# A nanobody interface with holo-[acyl-carrier-protein] synthase

A tryptophan set in a glycine-rich loop was the most distinctive residue of the binding site on this Planctomycetota holo-[acyl-carrier-protein] synthase. Beside the loop, helices presented a mixture of hydrophobic and charged side chains, including several arginines. All structures and binding effects described here were computed rather than measured.

Target sequence: MEIIAHGIDLVDCPRIAKMLDDHGQRFLDRVFTPAEQAYARSHKKNMVEKLSGRFAAKEAILKLIGTGWRGKIAWTDIEVINNDLGQPQVTLCGEVKEHATRMGITAVSVSITHAADFAIASAVAITHK

Starting nanobody: QVQLVESGGGVVQTGDSLMLSCTVSGHTDDIAAAGWFRQTPRKQREFVAAIRDEFSKPIYGNSVKGRFTVSRDNAKNMVYLRMNSLKPEDTAVYFCAVAEKPNFELYKEEVYKYWGQGTQVTVSS

A model of the two together, with the target as the first chain:
């Protein structure tokens, strides 16, 4: 197992709140999968915080994937859902998955944390020999 | 083929606000990012602002950070630059540009494949 790429992103939670206020469901559908939206809604008071964490994770993964392919950014080709232990798990699909496969990536691991009005995510791409 | 047409330039006074628009037409499905650059006589073209997706965090040149805002409306194929607290130093020809690939070095001119003709902004004392 080797780490072959890394990405990190910092997200201002008030900016996510503003995007949600200004664009509503259109913003959610563009950026988040139905499962991610449901997860965020289940946390009511912390909905923006949870959305911000997923947003940061997706940005970190997009940086890690780089620019070697053509087409629009596909936010929803990256899904971040917690496992039973509360750990974020990454699933890639669509053109993001195809590009990741060509890079030799077999898994992506993320860590998400929050402080004050920020969410930060770190992502590493892994290959298994 | 992608075409870009800037509009909204003009003559304004120091401290004024102005909004530039860029209409993007043609084969727009492949546009991954949009940016604004500016050119004064006798200087190299300067990075102003860029944005990947409508909801991505914008990036700004140091001289305009806090005063300018870049945005995109993907449904209308529009790119905007709102310029507040304008200074004589902001006088330039402003160019809209688009990139076909997701890139993280959007401050670099070579990332952008298609360019507009430019619009003049003049800020007087």
């Amino acid at each position: 197992m080797e780490i072959i790429a890394h990405g990190i992103d910092l997200v201002d939670c008030p900016r996510i709140a503003k995007m949600l206020d200004d664009h509503g469901q259109r913003f959610l559908d563009r950026v988040f999968t139905p499962a991610e939206q449901a997860y965020a809604r289940s946390h009511k008071k912390n909905m923006v915080e949870k959305l911000s964490g997923r947003f940061a994770a997706k940005e970190a993964i997009l940086k890690l994937i780089g620019t070697g392919w053509r087409g629009k950014i596909a936010w929803t080709d990256i899904e971040v859902i917690n496992n039973d232990l509360g750990q974020p798990q990454v699933t890639l699909c669509g053109e993001v998955k195809e590009h990741a496969t060509r890079m030799g990536i077999t898994a992506v691991s993320v860590s998400i944390t929050h402080a004050a009005d920020f969410a930060i995510a770190s992502a590493v791409a892994i290959t298994h020999k | 083929q992608v075409q870009l047409v800037e509009s909204g330039g003009g003559v304004v006074q120091t401290g004024d606000s102005l909004m530039l628009s860029c209409t993007v037409s043609g084969h727009t499905d492949d546009i991954a990012a949009a940016g604004w650059f500016r050119q004064t006589p006798r200087k190299q073209r300067e990075f102003v602002a860029a944005i990947r997706d409508e909801f991505s965090k914008p990036i700004y040149g140091n001289s305009v950070k806090g005063r300018f805002t870049v945005s995109r409306d993907n449904a209308k194929n529009m790119v905007y630059l709102r310029m507040n607290s304008l200074k004589p130093e902001d006088t330039a020809v402003y160019f809209c540009a688009v990139a076909e690939k997701p890139n993280f070095e959007l401050y670099k001119e070579e990332v952008y494949k298609y360019w507009g003709q430019g619009t003049q902004v003049t800020v007087s004392s």

Numbering ran sequentially along each chain, without an antibody scheme. The nanobody's second complementarity-determining region (CDR2) mainly faced the helices, while CDR3 reached target Trp69 and its surroundings and CDR1 met target Arg70. At each step, a script made replacements in the working design, the best design found so far.

## CDR2 and the target helices

The first step combined F55Q in CDR2 with P102L in CDR3, and predicted binding was far weaker. Binder Phe55 had nestled among target Met19, His23, Phe27, Arg30 and Val31, with a backbone hydrogen bond to Arg15, while binder Pro102 had rested on target Trp69 and Ile73. The variant could not be placed reliably on the target. Polar glutamine was plausibly a poor substitute for the enclosed ring, although the two effects could not be separated.

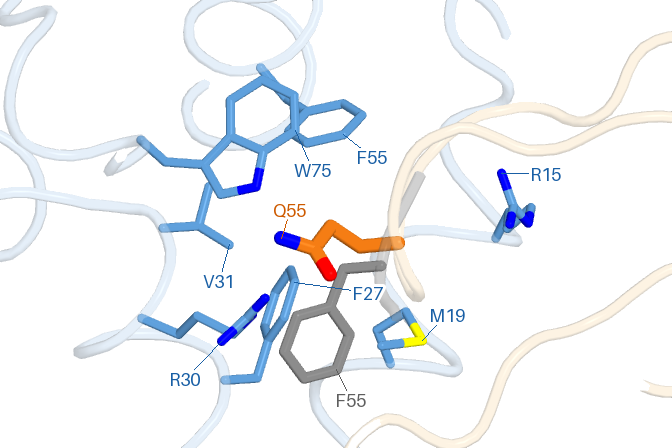
F55Q is shown with the old side chain in gray, the new one in orange and target residues, including Met19, Phe27 and Val31, in blue. The close-ups each come from a single predicted structure, whose polar contacts are dashed; the text goes by what most predictions agree on, which may be fewer bonds.

With D53P, S56H and F104Y, computed binding went down sharply. Binder Asp53 had formed a salt bridge with target Arg30 and both hydrogen-bonded to and packed against Trp75. Binder Ser56 had only grazed the target, and Phe104 of CDR3 had lain against target Leu62 and Lys63. No dependable complex emerged, but proline could not have supplied the aspartate's charge.

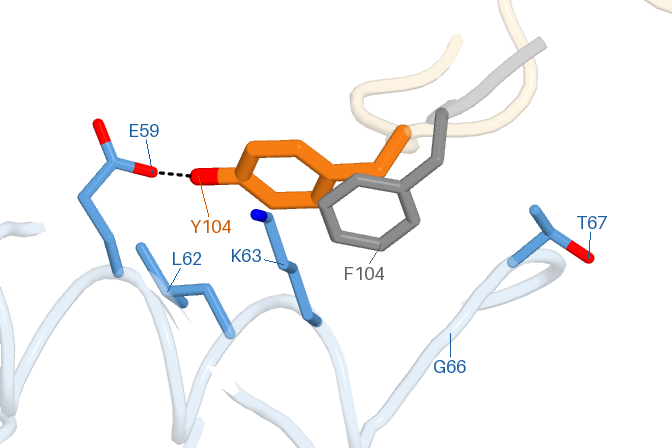
F104Y is shown beside target Glu59, Leu62, Lys63 and Thr67.

The pair E54D and F55Q was predicted to impair binding severely. Binder Glu54 had made a salt bridge with target Arg26, and aspartate offered the same charge with less reach. With the binding mode unresolved, the repeated loss of the binder's Phe55 ring was a likely contributor rather than an established cause.

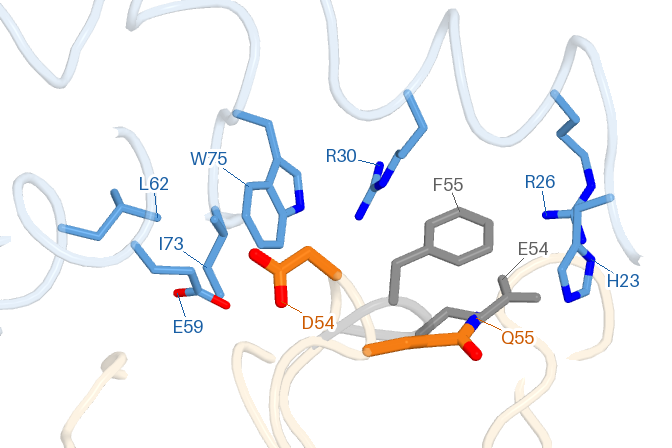
E54D and F55Q are overlaid on the earlier pose near target His23, Arg26 and Arg30.

The next step introduced D53Y, F55N and P102F, and the variant greatly underperformed in silico. It lacked both the carboxylate facing target Arg30 and the ring beside target Phe27, and its position was uncertain. Aromatic side chains elsewhere in the binder apparently did not compensate.

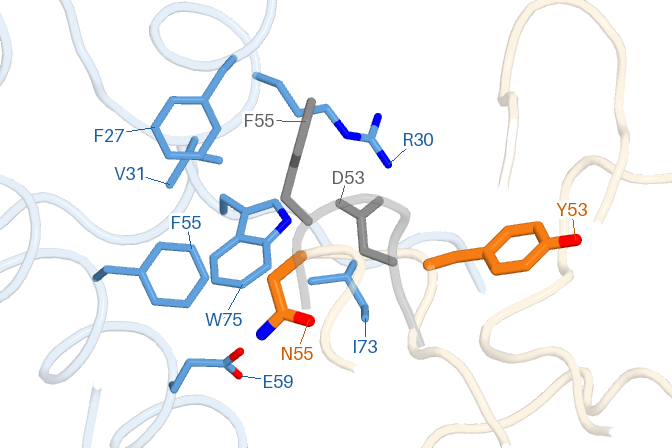
F55N and D53Y are superimposed on the earlier pose beside target Phe27, Arg30 and Trp75.

Together, R52P and F104H were predicted to be highly deleterious. Binder Arg52 had paired with target Glu59 and leaned on Ile73. Proline removed that charge and may have strained CDR2, while histidine offered a more polar ring to target Leu62. No trustworthy structure was available to distinguish these explanations.

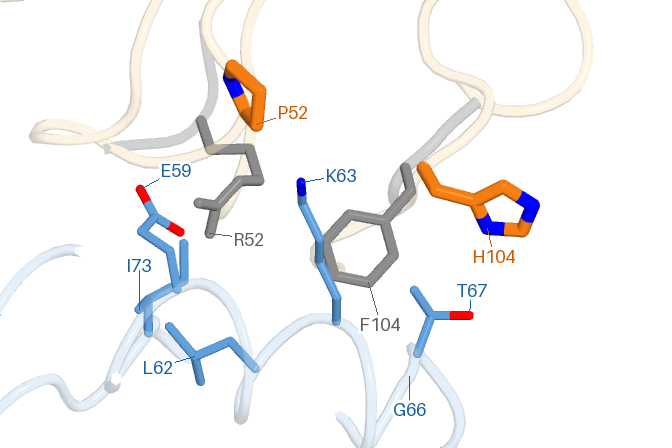
R52P and F104H are overlaid on the earlier pose near target Glu59, Leu62, Lys63 and Ile73.

## CDR1, CDR2 and the surface around target Ile73 and Trp75

The combination of A32F and R52Y was predicted to be roughly neutral. Binder Tyr52 exchanged the salt bridge with target Glu59 for a hydrogen bond and packed against Trp75 as well as Ile73. In CDR1, Ala32 had scarcely reached target Gly71, whereas Phe32 lay against target Ile73. Added packing may have offset the lost charge pair. Neither replacement was carried forward.

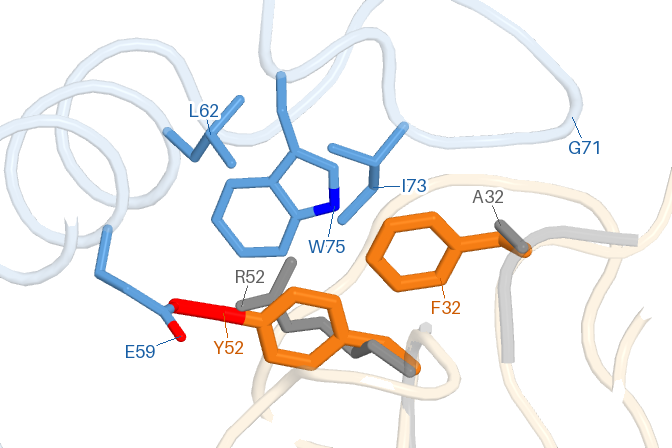
R52Y and A32F are shown with target Glu59, Gly71, Ile73 and Trp75.

After D29E, D30P and D53W, predicted binding was much weaker. Binder Asp29 had only brushed target Lys72, but binder Asp30 had formed a salt bridge with target Arg70. The variant, which had no well-defined placement, thus lacked acidic partners for target Arg70 and Arg30 that the working design had supplied.

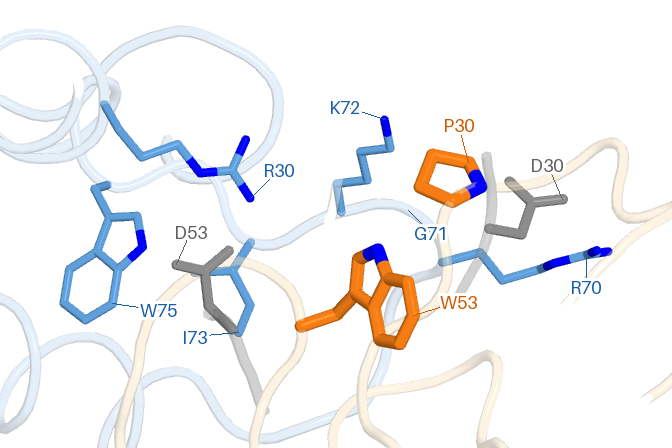
D30P and D53W are laid onto the earlier pose near target Arg30, Arg70 and Trp75.

Computed binding also went down steeply with F55N and S56F. Binder Ser56 had made only glancing contact with target Arg15, Glu59 and Trp75. The new contacts could not be established, but shifting the phenylalanine one position along CDR2 apparently failed to replace its original packing.

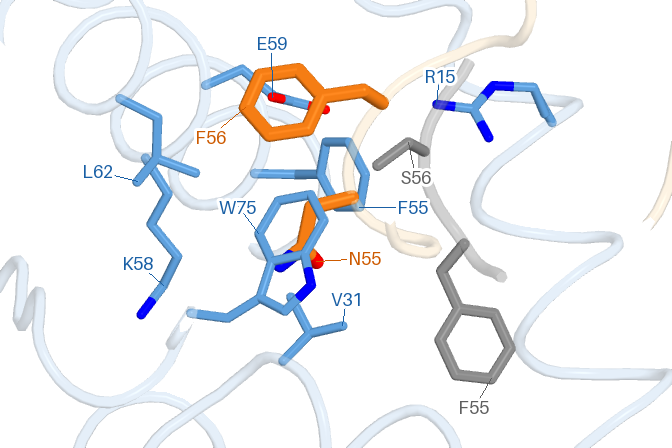
F55N and S56F are overlaid on the earlier pose beside target Arg15, Val31, Glu59 and Trp75.

Pairing D29E with D53F was predicted to impair binding greatly, and no convincing complex was obtained. Because D29E conserved the charge of a marginal contact, the loss of binder Asp53's polar interactions with target Arg30 and Trp75 seemed the likelier cause.

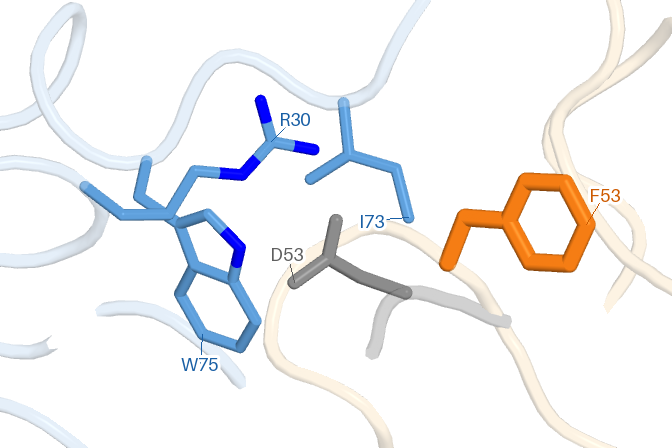
D53F is superimposed on the earlier pose with target Arg30, Ile73 and Trp75.

A variant carrying D53F and E100Q underperformed by a wide margin in silico. Binder Glu100 had formed a salt bridge with target Arg70, so both replacements removed an acid facing an arginine, and the resulting arrangement was uncertain. Every variant lacking binder Asp53 had fared badly, although none had changed it alone. The starting nanobody remained the working design.

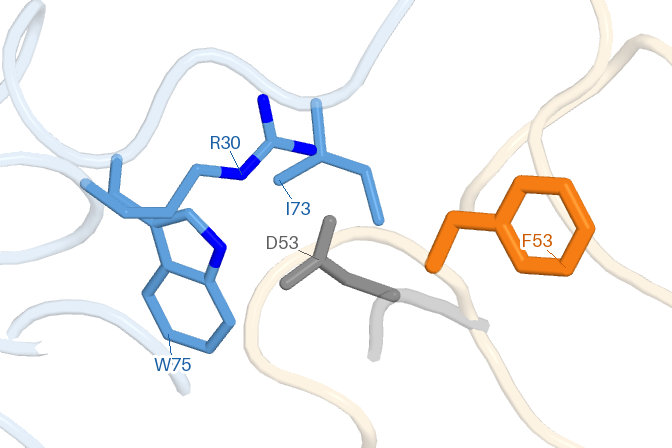
Target Arg30, Ile73 and Trp75 are drawn around D53F, laid onto the earlier pose.

## CDR3 and the glycine-rich loop

The next replacements were E100K and P102L, and predicted binding was stronger. Binder Leu102 kept the contact with target Ile73 and formed main-chain hydrogen bonds with the backbone of Gly68 and Trp69, while binder Lys101 gained packing against target Gly68. Unlike proline, leucine carried a backbone NH, which probably helped the loops pair. This may have outweighed exchanging the Glu100 salt bridge for a positive charge near target Arg70. Both replacements entered the working design, and the result pointed toward F55Q as the main liability in the first step.

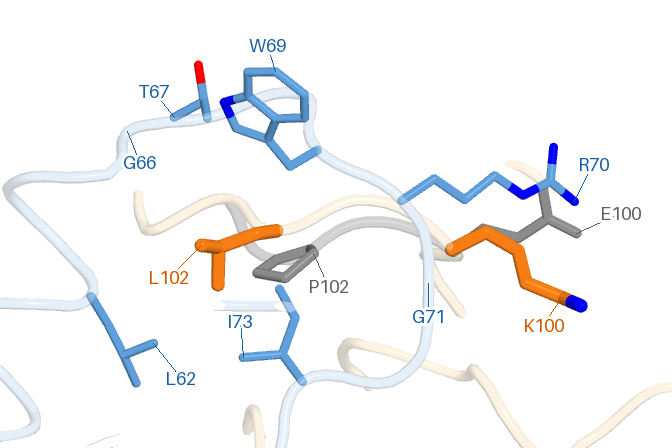
P102L and E100K are shown beside target Thr67, Trp69, Arg70 and Ile73.

On this background, K57P with K101R was predicted to be strongly deleterious. Binder Lys57 had hardly touched target Arg15, whereas Pro57 pressed against target Arg15, Met19, Phe27 and the target's own Phe55. Binder Phe55 gained contact with target Arg26 but lost Met19, Val31 and the hydrogen bond to Arg15, suggesting that proline had displaced it. Binder Arg101 retained packing against target Gly68 and Arg70 and hydrogen-bonded to the Gly68 backbone, with its charge close to Arg70. The pair was discarded.

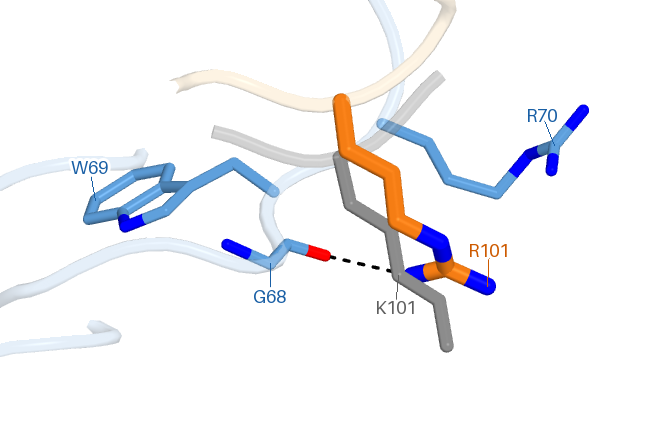
K101R is shown with target Gly68, Trp69 and Arg70.

With D30Y and N103P, computed binding went down. Binder Tyr30 lay against target Lys72, giving up the aspartate's salt bridge with Arg70. Binder Pro103, like the asparagine it replaced, only skimmed target Thr67, but its neighbours changed: Leu102 lost its backbone bonds to the target loop, and Phe104 traded target Leu62 for Thr67. Proline may therefore have distorted CDR3. Neither replacement was kept.

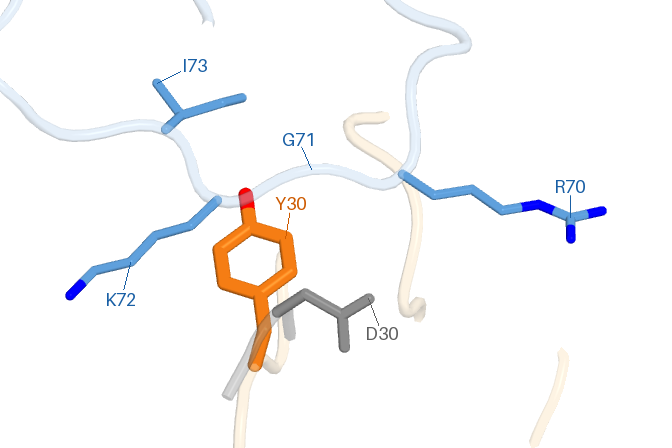
D30Y is shown near target Arg70, Gly71, Lys72 and Ile73.

The set K101R, V111I and K113D was predicted to improve binding and was carried forward. Binder Lys113 had placed a positive charge near target Arg70; aspartate removed that charge without making a persistent contact. Binder Arg101 packed against target Gly68 and Arg70 as lysine had, despite the like charge, and binder Lys100 gained packing against Arg70. Binder position 111 had no stable target contact before or after. Reduced repulsion was a plausible explanation, although no replacement was isolated. The presence of K101R here also implicated K57P in the earlier decline.

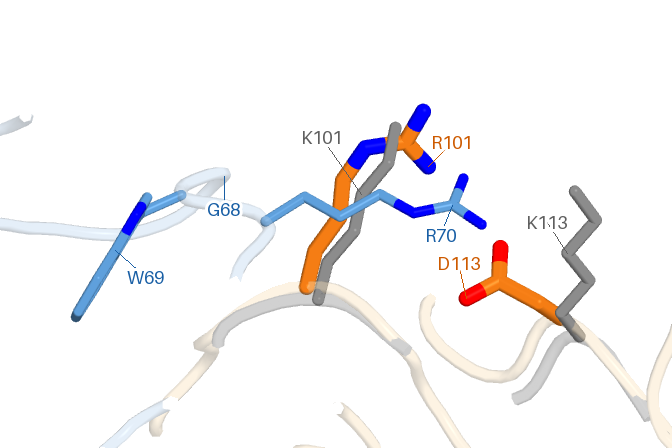
K101R and K113D are shown beside target Gly68, Trp69 and Arg70.

## Aromatic contacts across CDR2 and CDR3

Introducing F55Y, R101T and F104E made predicted binding weaker. Binder Tyr55 preserved the phenylalanine's contacts and added a hydrogen bond to target Arg26. Binder Thr101 kept its packing and hydrogen-bonded to target Arg70, which also gained a salt bridge with binder Asp113. However, binder Glu104 touched target Lys63 without retaining Leu62, and that hydrophobic loss may have outweighed the polar gains. The working design was unchanged.

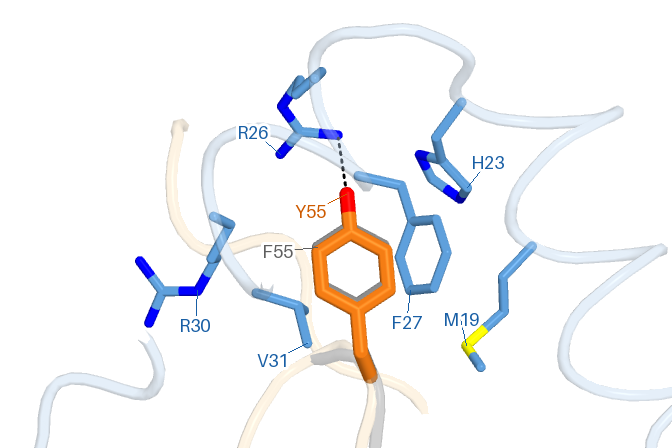
F55Y is shown among target Met19, His23, Arg26, Phe27, Arg30 and Val31.

The combination of E54R and F55Y markedly underperformed in silico and was set aside. No reliable binding mode was found. Since tyrosine had fitted in the preceding model, suspicion fell on the charge reversal, which put an arginine where binder Glu54 had paired with target Arg26.

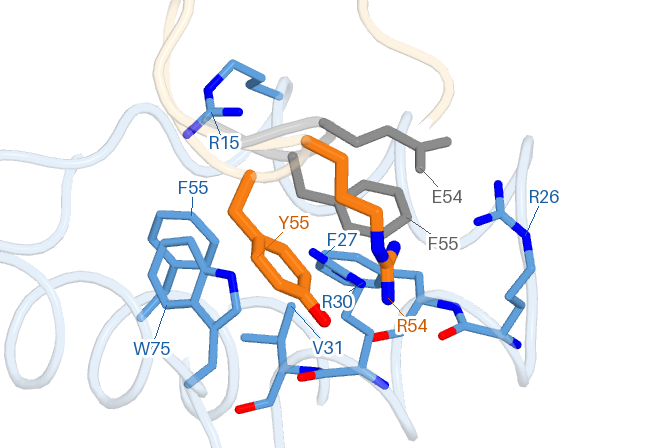
F55Y and E54R are overlaid on the earlier pose near target Arg26, Phe27 and Arg30.

The replacements I31M and L102F were predicted to impair binding and were not retained. Neither residue at binder position 31 engaged the target consistently. Binder Phe102 kept the backbone bonds and the packing against target Trp69 and Ile73, and also reached Leu62, while binder Lys100 lost its packing against target Arg70. These contacts did not clearly explain the decline.

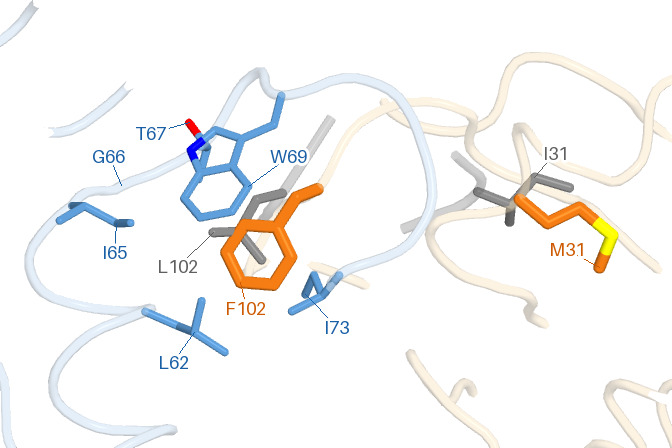
L102F and I31M are shown with target Leu62, Thr67, Trp69 and Ile73.

## The interface as a whole

The best design carried E100K, K101R, P102L, V111I and K113D, all in CDR3. Its predicted binding was far stronger than that of the starting nanobody, and its interface was modelled with confidence.

Final sequence: QVQLVESGGGVVQTGDSLMLSCTVSGHTDDIAAAGWFRQTPRKQREFVAAIRDEFSKPIYGNSVKGRFTVSRDNAKNMVYLRMNSLKPEDTAVYFCAVAKRLNFELYKEEIYDYWGQGTQVTVSS

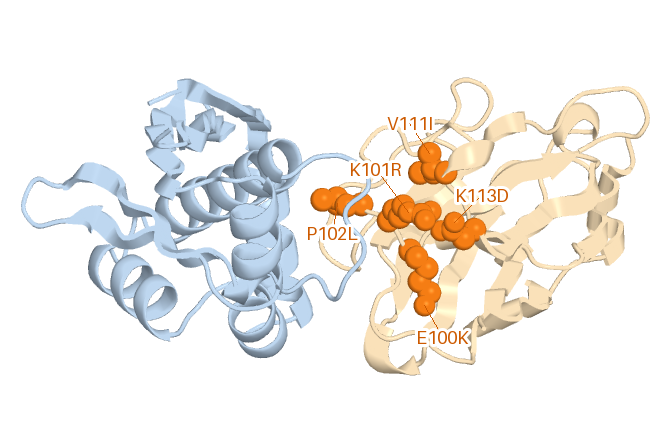
The final complex is shown with the target in pale blue, the binder in pale orange and the side chains that differ from the start as orange spheres.

Against the helices, the predictions favored the original CDR2: binder Arg52 opposite target Glu59, binder Asp53 opposite target Arg30 and Trp75, binder Glu54 opposite target Arg26, and binder Phe55 seated among target Met19, Phe27 and Val31. Tyrosine was tolerated at position 52 alongside A32F. In CDR3, they favored leucine at 102, with its backbone paired to target Gly68 and Trp69, and phenylalanine at 104 against target Leu62 and Lys63. Around target Arg70, long basic side chains were accommodated at binder positions 100 and 101, with aspartate at 113.

The predictions disfavored combinations that removed the acids at binder positions 53 or 54, put a polar amide at 55, replaced Phe104, enlarged Leu102 to phenylalanine or introduced proline into the contacting loops. Because replacements were always made in groups, each positional preference remained an inference.